Target, the bacterial toxin MazF: MYRQGDILLIPIPFSDLTSNKKRPVLVLSNDDYNSRTEDILVAAITSNLTAKDYIVMLTNHDLAEGTLKMDSCVRVDKIYTLSQSIVINKFGSVKKHIVEKVKEKLNELI

Starting design, a 68-residue minibinder: QISEYKILFANDGAFYFLYREIDENGNPVYILIRVPDDEDEGDAEEIEISKEEFDRLVAELEEIKANQ

Backbone model:
Amino acid sequence: MYRQGDILLIPIPFSDLTSNKKRPVLVLSNDDYNSRTEDILVAAITSNLTAKDYIVMLTNHDLAEGTLKMDSCVRVDKIYTLSQSIVINKFGSVKKHIVEKVKEKLNELI
Amino acid sequence: QISEYKILFANDGAFYFLYREIDENGNPVYILIRVPDDEDEGDAEEIEISKEEFDRLVAELEEIKANQ
């Protein structure tokens, strides 16, 4: 079971069968939800920090697990629902304050 | 067998995922996955690397984490 704040590697939704496209994502859905359902809600992570609205910055000190050599961000406006069974693996996690910032930014969007 | 090292890092406009697997013969295989920063810019690339290069990367990443 994956937990809120986990950083996962997933295949990109809707890619064709011959594509090998993958994306790091942040788990948004809470632990109670994730324990009761096959699906989880996630947001995309990117290192492209320019020209984007609705992002939350990630620096190395924002990670509870894992390492960032360069700053990245969570794209709050790029959200997927996906099955936990398609997750390739977990590679890290963020500290709680990042999850709270994502919630705040998402409230601005919706 | 399950990978014992699972590390995310960002570098040079891509995300890298570093891990170790055990092959069907019980030998370690060291894997680096390069994921382009923009999903439209290409496929993920899986690269088998030497143990020496794996150990060097792990040491570098642990040093960065220790110095934060």

The binder's strands cover a hydrophobic patch formed by MazF Ile7, Leu9, Pro24 and Phe91, and its first strand makes a backbone hydrogen bond with the MazF loop carrying Thr67 and Lys69. The binder's helix lies against that same loop, while a binder loop reaches toward MazF Asn20 and Ser47.

All structures and binding outcomes here come from computation, with no experimental measurement behind them. Each variant is built on and compared with the template, meaning the best design so far.

## Variant 1: Tyr19→Trp

Binder Tyr19, on the second strand, rests against MazF Phe91. Grafting Tyr19→Trp onto the template leaves its predicted grip on the target about the same. Tryptophan meets the same Phe91, so the larger ring appears to add nothing, and the template keeps tyrosine.

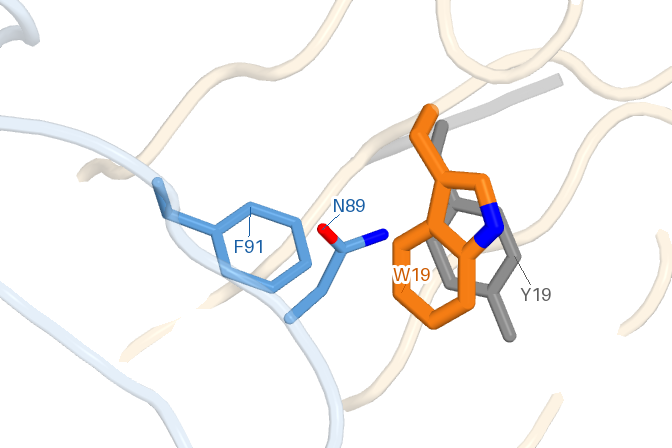
Tyr19→Trp beside MazF Asn89 and Phe91, with the old side chain gray, the new one orange and target residues blue. Dashes in these pictures mark polar contacts in a single prediction; the discussion ignores those that don't recur across predictions.

## Variant 2: Val35→Trp/Glu60→Phe

Binder Val35, on the third strand, touches MazF Lys22, and Glu60, on the helix, forms a salt bridge with MazF Lys69. This variant is predicted to lose a great deal of affinity and is dropped. It yields no reliable bound structure. Crowding at position 35 and loss of the charge pair are both plausible causes, but the two swaps cannot be judged separately.

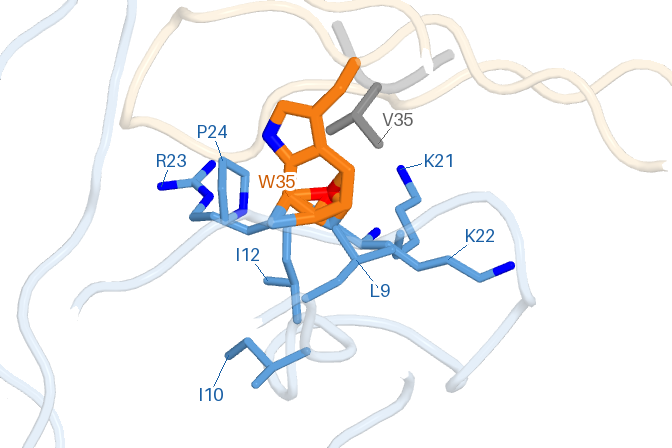
Val35→Trp among MazF residues including Leu9, Lys22, Arg23 and Pro24.

## Variant 3: Ala10→Ser

Binder Ala10, on the first strand, only grazes MazF Thr67 through Met70 and Ser72. The computed verdict on Ala10→Ser is beneficial, and serine enters the template. Ser10 hydrogen-bonds to the backbone of MazF Lys69 and Met70, and its own backbone pairs with Thr67. A small hydroxyl probably satisfies the loop's exposed backbone groups without pushing the loop away.

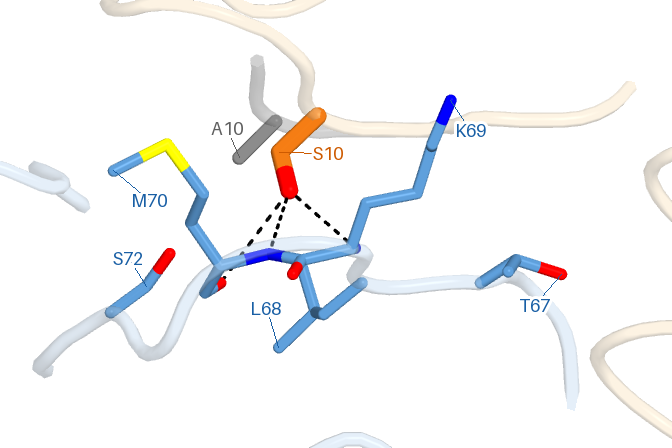
Ala10→Ser beside MazF Thr67, Leu68, Lys69, Met70 and Ser72.

## Variant 4: Phe17→Trp

Binder Phe17, on the second strand, sits against MazF Leu9, Pro24 and Phe91. Grafting in tryptophan greatly loosens the modelled grip, so phenylalanine stays. Trp17 keeps Leu9 and Phe91 but trades Pro24 for Asn89, while binder Tyr19 loses its contact with Phe91. The larger ring seems a poor fit for this part of the patch.

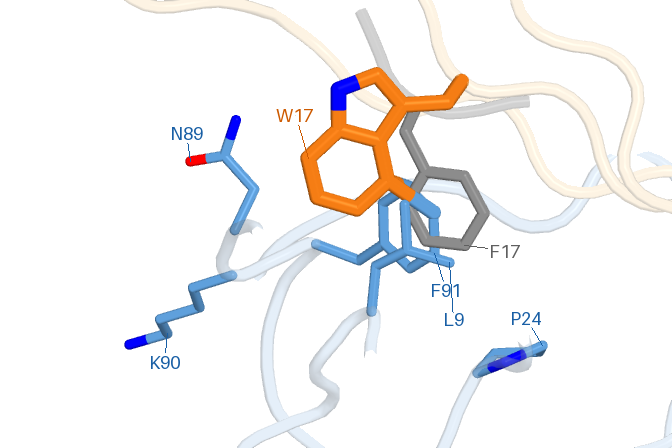
Phe17→Trp with MazF Leu9, Pro24, Asn89, Lys90 and Phe91.

## Variant 5: Leu18→Trp

Binder Leu18, on the second strand, has only marginal contact with MazF Phe91. The Leu18→Trp variant is expected to lose affinity and is set aside. Tryptophan finds no lasting partner on the target. Elsewhere some strand contacts appear, while binder Lys65 loses hydrogen bonds to the backbone of MazF Asn60 and Leu63. The cost may be indirect, through a shift in the binder's own packing.

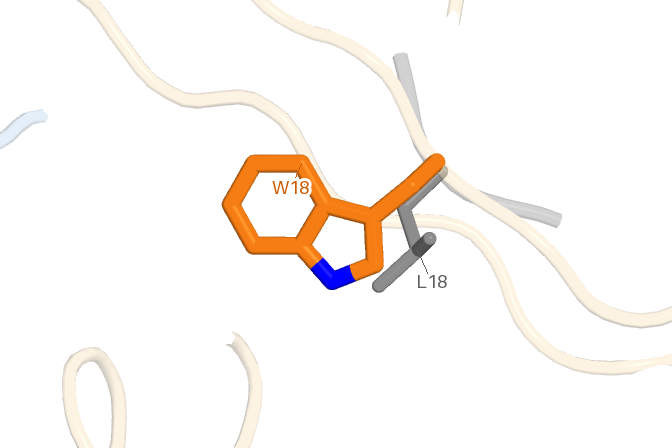
Leu18→Trp, with no target residue near enough to draw.

## Variant 6: Leu8→Phe

Binder Leu8, on the first strand, touches MazF Phe91 and pairs with the backbone of Thr67 and Phe91. Leu8→Phe is computed to be inconsequential, and leucine remains. The ring preserves the backbone bonds and reaches MazF Ile7, Pro24, Leu63 and Leu68 as well as Phe91. There seems to be room for a larger hydrophobe, though the wider contact brings no predicted gain.

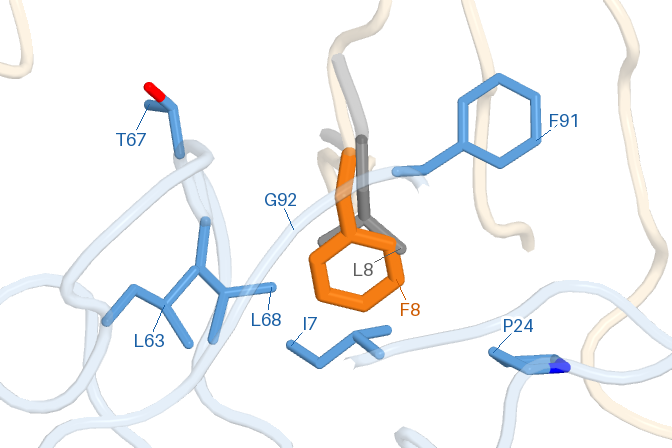
Leu8→Phe among MazF residues including Ile7, Pro24, Leu63, Leu68 and Phe91.

## Variant 7: Ala44→Asp

Binder Ala44, in a loop, hydrogen-bonds to MazF Asn20 through its backbone and touches Lys22. Grafting in aspartate leaves the predicted grip essentially unchanged, and the swap is not kept. Asp44 touches MazF Asn20 through Lys22 and bonds to the backbone of Lys21 and Lys22, but binder Asp43 lets go of Asn20. Gains and losses may simply cancel.

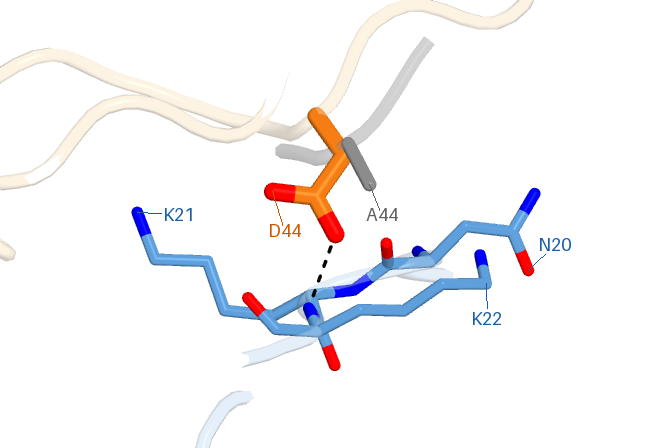
Ala44→Asp beside MazF Asn20, Lys21 and Lys22.

## Variant 8: Ser10→Phe

Binder Ser10 hydrogen-bonds to the MazF backbone at Thr67, Lys69 and Met70. The Ser10→Phe variant is predicted to lose affinity, so serine stays. Those bonds disappear, and the ring merely brushes Lys69. Phenylalanine has no hydroxyl and is probably too bulky to sit this close to the loop.

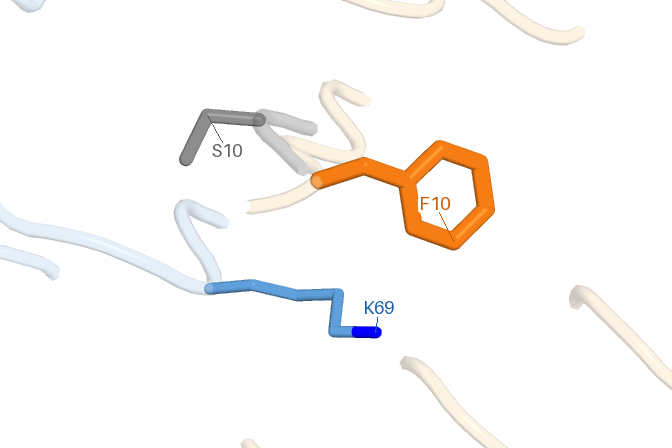
Ser10→Phe near MazF Lys69, with the old binder laid onto the new pose.

## Variant 9: Lys6→Arg/Ile7→Thr

On the binder's first strand, Lys6 lies against MazF Phe91, and Ile7 skims MazF Thr67 and Phe91. The pair is computed to be beneficial, and both swaps join the template. Arg6 lies along MazF Asn89 and Phe91 and hydrogen-bonds to Asn89 and the Lys90 backbone, whereas Thr7 only grazes Gly66 and Phe91. Arginine's broad, donor-rich head offers a plausible explanation, but neither swap is tested alone.

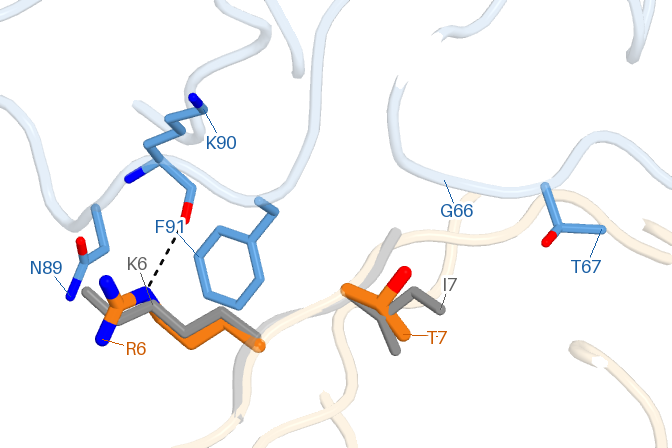
Lys6→Arg/Ile7→Thr with MazF Gly66, Thr67, Asn89, Lys90 and Phe91.

## Variant 10: Ser10→Val/Ile33→Val

Binder Ser10 bonds to the backbone of MazF Thr67, Lys69 and Met70 and touches Leu68; binder Ile33, on the third strand, just reaches MazF Leu9. Grafting in both valines sharply loosens the modelled grip, and neither is kept. Val10 retains Leu68 and a backbone pairing with Lys69 but loses the other bonds. Val33 has no stable target contact, and the salt bridge from binder Glu39 to MazF Lys78 disappears. A penalty for removing the hydroxyl would fit the earlier swaps at position 10, though shortening residue 33 may also matter.

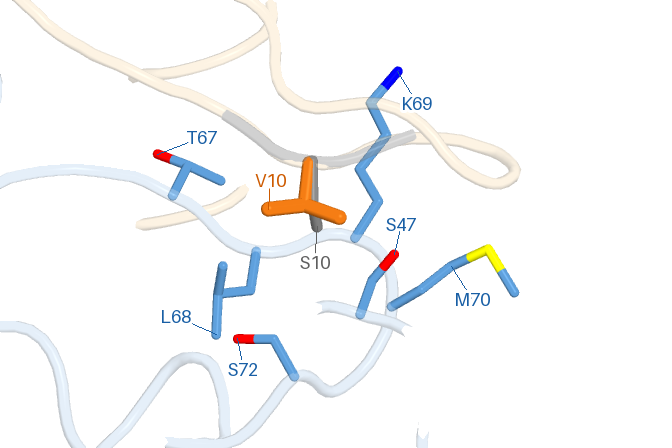
Ser10→Val with MazF Ser47, Thr67 through Met70, and Ser72.

## Variant 11: Glu39→Tyr/Asp43→Asn

In the binder's loop, Glu39 touches MazF Arg23 and forms a salt bridge with Lys78, while Asp43 touches MazF Ser19 and Asn20 and bonds to the latter's backbone. This variant is expected to roughly keep the template's affinity and is not adopted. Tyr39 stays against Arg23 and exchanges the salt bridge for a hydrogen bond to the MazF Ile45 backbone. Asn43 reproduces the aspartate's contacts. Neither negative charge appears essential when such polar contacts are available.

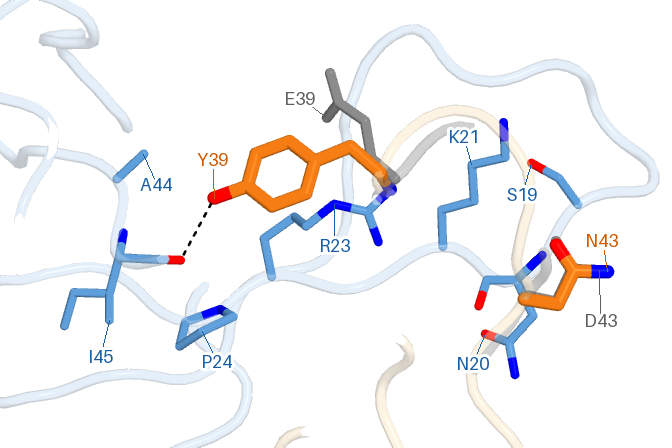
Glu39→Tyr/Asp43→Asn with MazF residues including Ser19, Asn20, Arg23 and Ile45.

## Variant 12: Leu61→Phe

Binder Leu61, on the helix, leans on MazF Thr67. The computed verdict on Leu61→Phe is detrimental, so leucine stays. Phenylalanine still meets Thr67, but binder Lys65 loses its bond to the MazF Asn60 backbone, and binder Glu39 loses its salt bridge. The extra bulk may nudge the binder out of position.

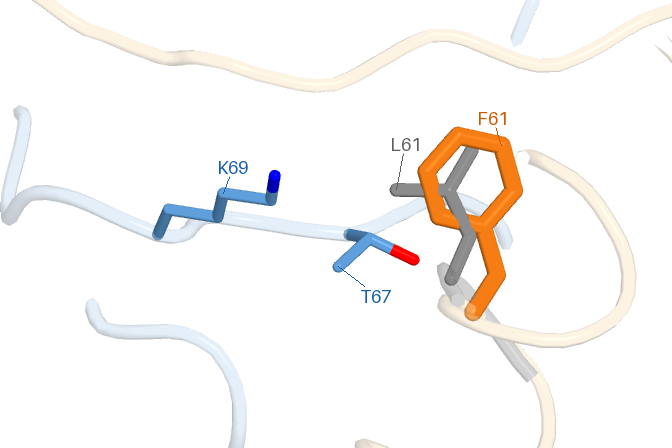
Leu61→Phe beside MazF Thr67 and Lys69.

## Variant 13: Leu8→Met

Binder Leu8 now touches MazF Ile7 and Phe91, with backbone bonds to Thr67 and Phe91. Grafting in methionine leaves the predicted grip about where it was, and the template is unchanged. Met8 keeps all these contacts and adds MazF Gly92. Like phenylalanine, it seems to be an equivalent hydrophobic filler.

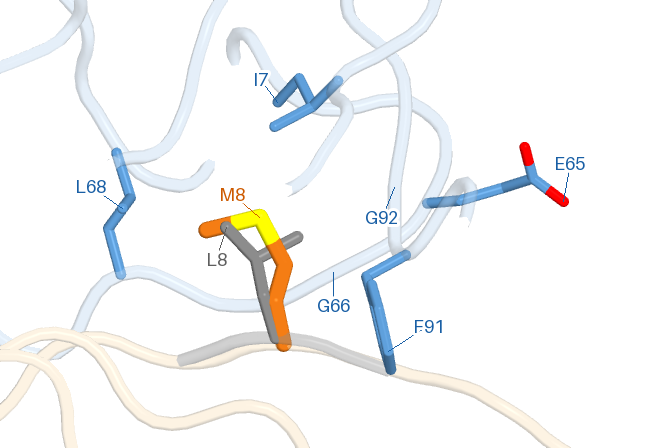
Leu8→Met with MazF residues including Ile7, Leu68, Phe91 and Gly92.

## Variant 14: Tyr19→Ser

Binder Tyr19 still rests against MazF Phe91. The Tyr19→Ser variant is predicted to gain affinity and becomes the template. Serine hardly reaches Phe91; binder Ile33 settles against MazF Leu9, while binder Arg6 loses its hydrogen bonds to Asn89 and Lys90. These contacts do not clearly explain the gain. Together with the neutral tryptophan swap, it suggests that a ring here is dispensable.

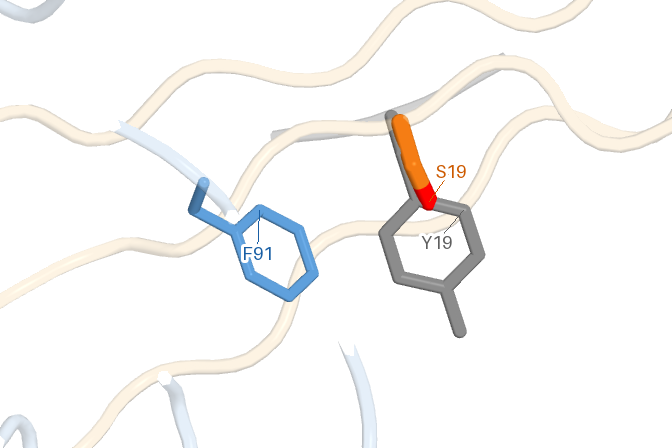
Tyr19→Ser beside MazF Phe91.

## Variant 15: Phe17→Tyr/Leu61→Pro

Binder Phe17 covers MazF Leu9, Pro24 and Phe91, and binder Leu61 touches MazF Thr67. The pair is computed to be severely detrimental and is discarded. No trustworthy bound arrangement emerges. Tyrosine could bury a hydroxyl in the hydrophobic patch, and proline could disrupt the helix; either or both may be responsible.

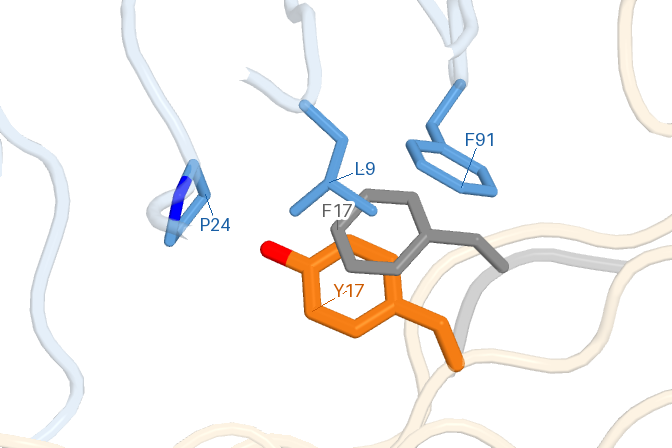
Phe17→Tyr with MazF Leu9, Pro24 and Phe91.

## Variant 16: Leu8→Met

With Ser19 in the template, binder Leu8 retains its contacts with MazF Ile7 and Phe91 and its backbone bonds. Grafting methionine onto this template makes no real difference to the modelled grip, so leucine remains. Met8 again adds MazF Gly92, and binder Phe15 picks up MazF Ser72. The tolerance for methionine holds in both backgrounds.

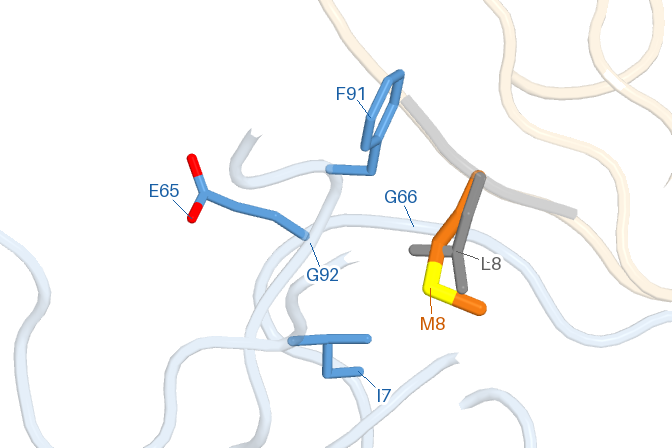
Leu8→Met with MazF Ile7, Glu65, Gly66, Phe91 and Gly92.

## Variant 17: Leu8→Asn

Binder Leu8 sets its side chain against MazF Ile7 and Phe91 while its backbone pairs with Thr67 and Phe91. The Leu8→Asn variant is predicted to lose much of its affinity and is rejected. Asn8 gives up all those contacts and touches MazF Lys69 instead, and binder Arg6 and Phe9 also leave their partners. Asparagine is close to leucine in size, so its polarity is the likely problem, apparently displacing the first strand from the hydrophobic patch.

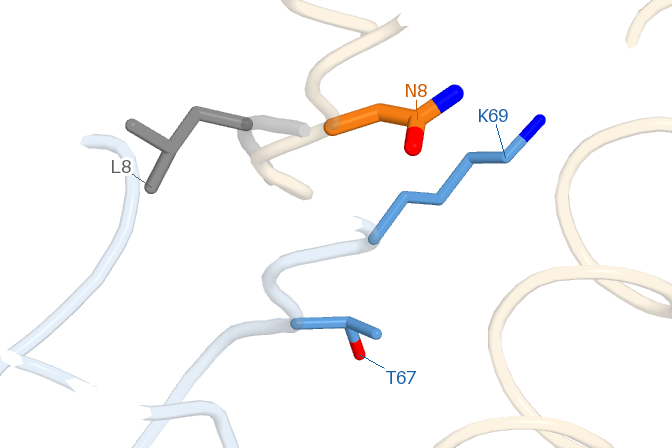
Leu8→Asn near MazF Thr67 and Lys69, with the old binder laid onto the new pose.

## The resulting design

The best design carries Lys6→Arg/Ile7→Thr/Ala10→Ser/Tyr19→Ser. It is predicted to bind far better than the starting design, and its interface is modelled with confidence.

Final sequence: QISEYRTLFSNDGAFYFLSREIDENGNPVYILIRVPDDEDEGDAEEIEISKEEFDRLVAELEEIKANQ

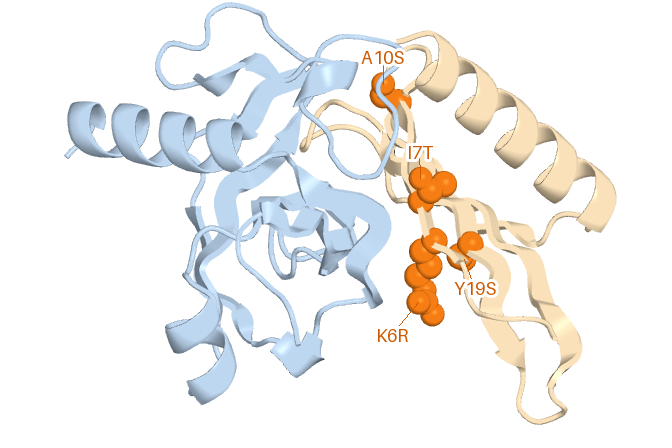
The final complex, with MazF pale blue, the binder pale orange and side chains that differ from the start as orange spheres.

## What MazF wants from a binder

The predictions favor a hydrophobic center over MazF Ile7, Leu9, Pro24 and Phe91. Binder position 8 needs a nonpolar side chain, with leucine, methionine and phenylalanine about equal, on a strand that pairs with the target backbone. Position 17 does best with phenylalanine among the residues tried. Beside this center, position 10 favors serine, whose small hydroxyl can reach the backbone of MazF Lys69 and Met70. At the edge, serine is preferred to a large ring at binder position 19, and Arg6 with Thr7 is favored as a pair.

Binder Phe15 and Asp37 hold the region around MazF Thr46 and Ser47, and Ile64, Lys65 and Gln68 extend the contact from the helix end, though none of these is varied. Also on the helix, Glu60 pairs with MazF Lys69, and position 61 favors leucine over phenylalanine. Binder loop positions 39, 43 and 44 accept the swaps tried without benefit.

The predictions argue against a polar residue at position 8, a bulky ring at 10 or 61, and tryptophan at 17 or 18. Val35→Trp/Glu60→Phe, Ser10→Val/Ile33→Val and Phe17→Tyr/Leu61→Pro are strongly disfavored as pairs. No swap to a larger aromatic side chain improves predicted binding, which suggests that fit matters more than bulk on this surface.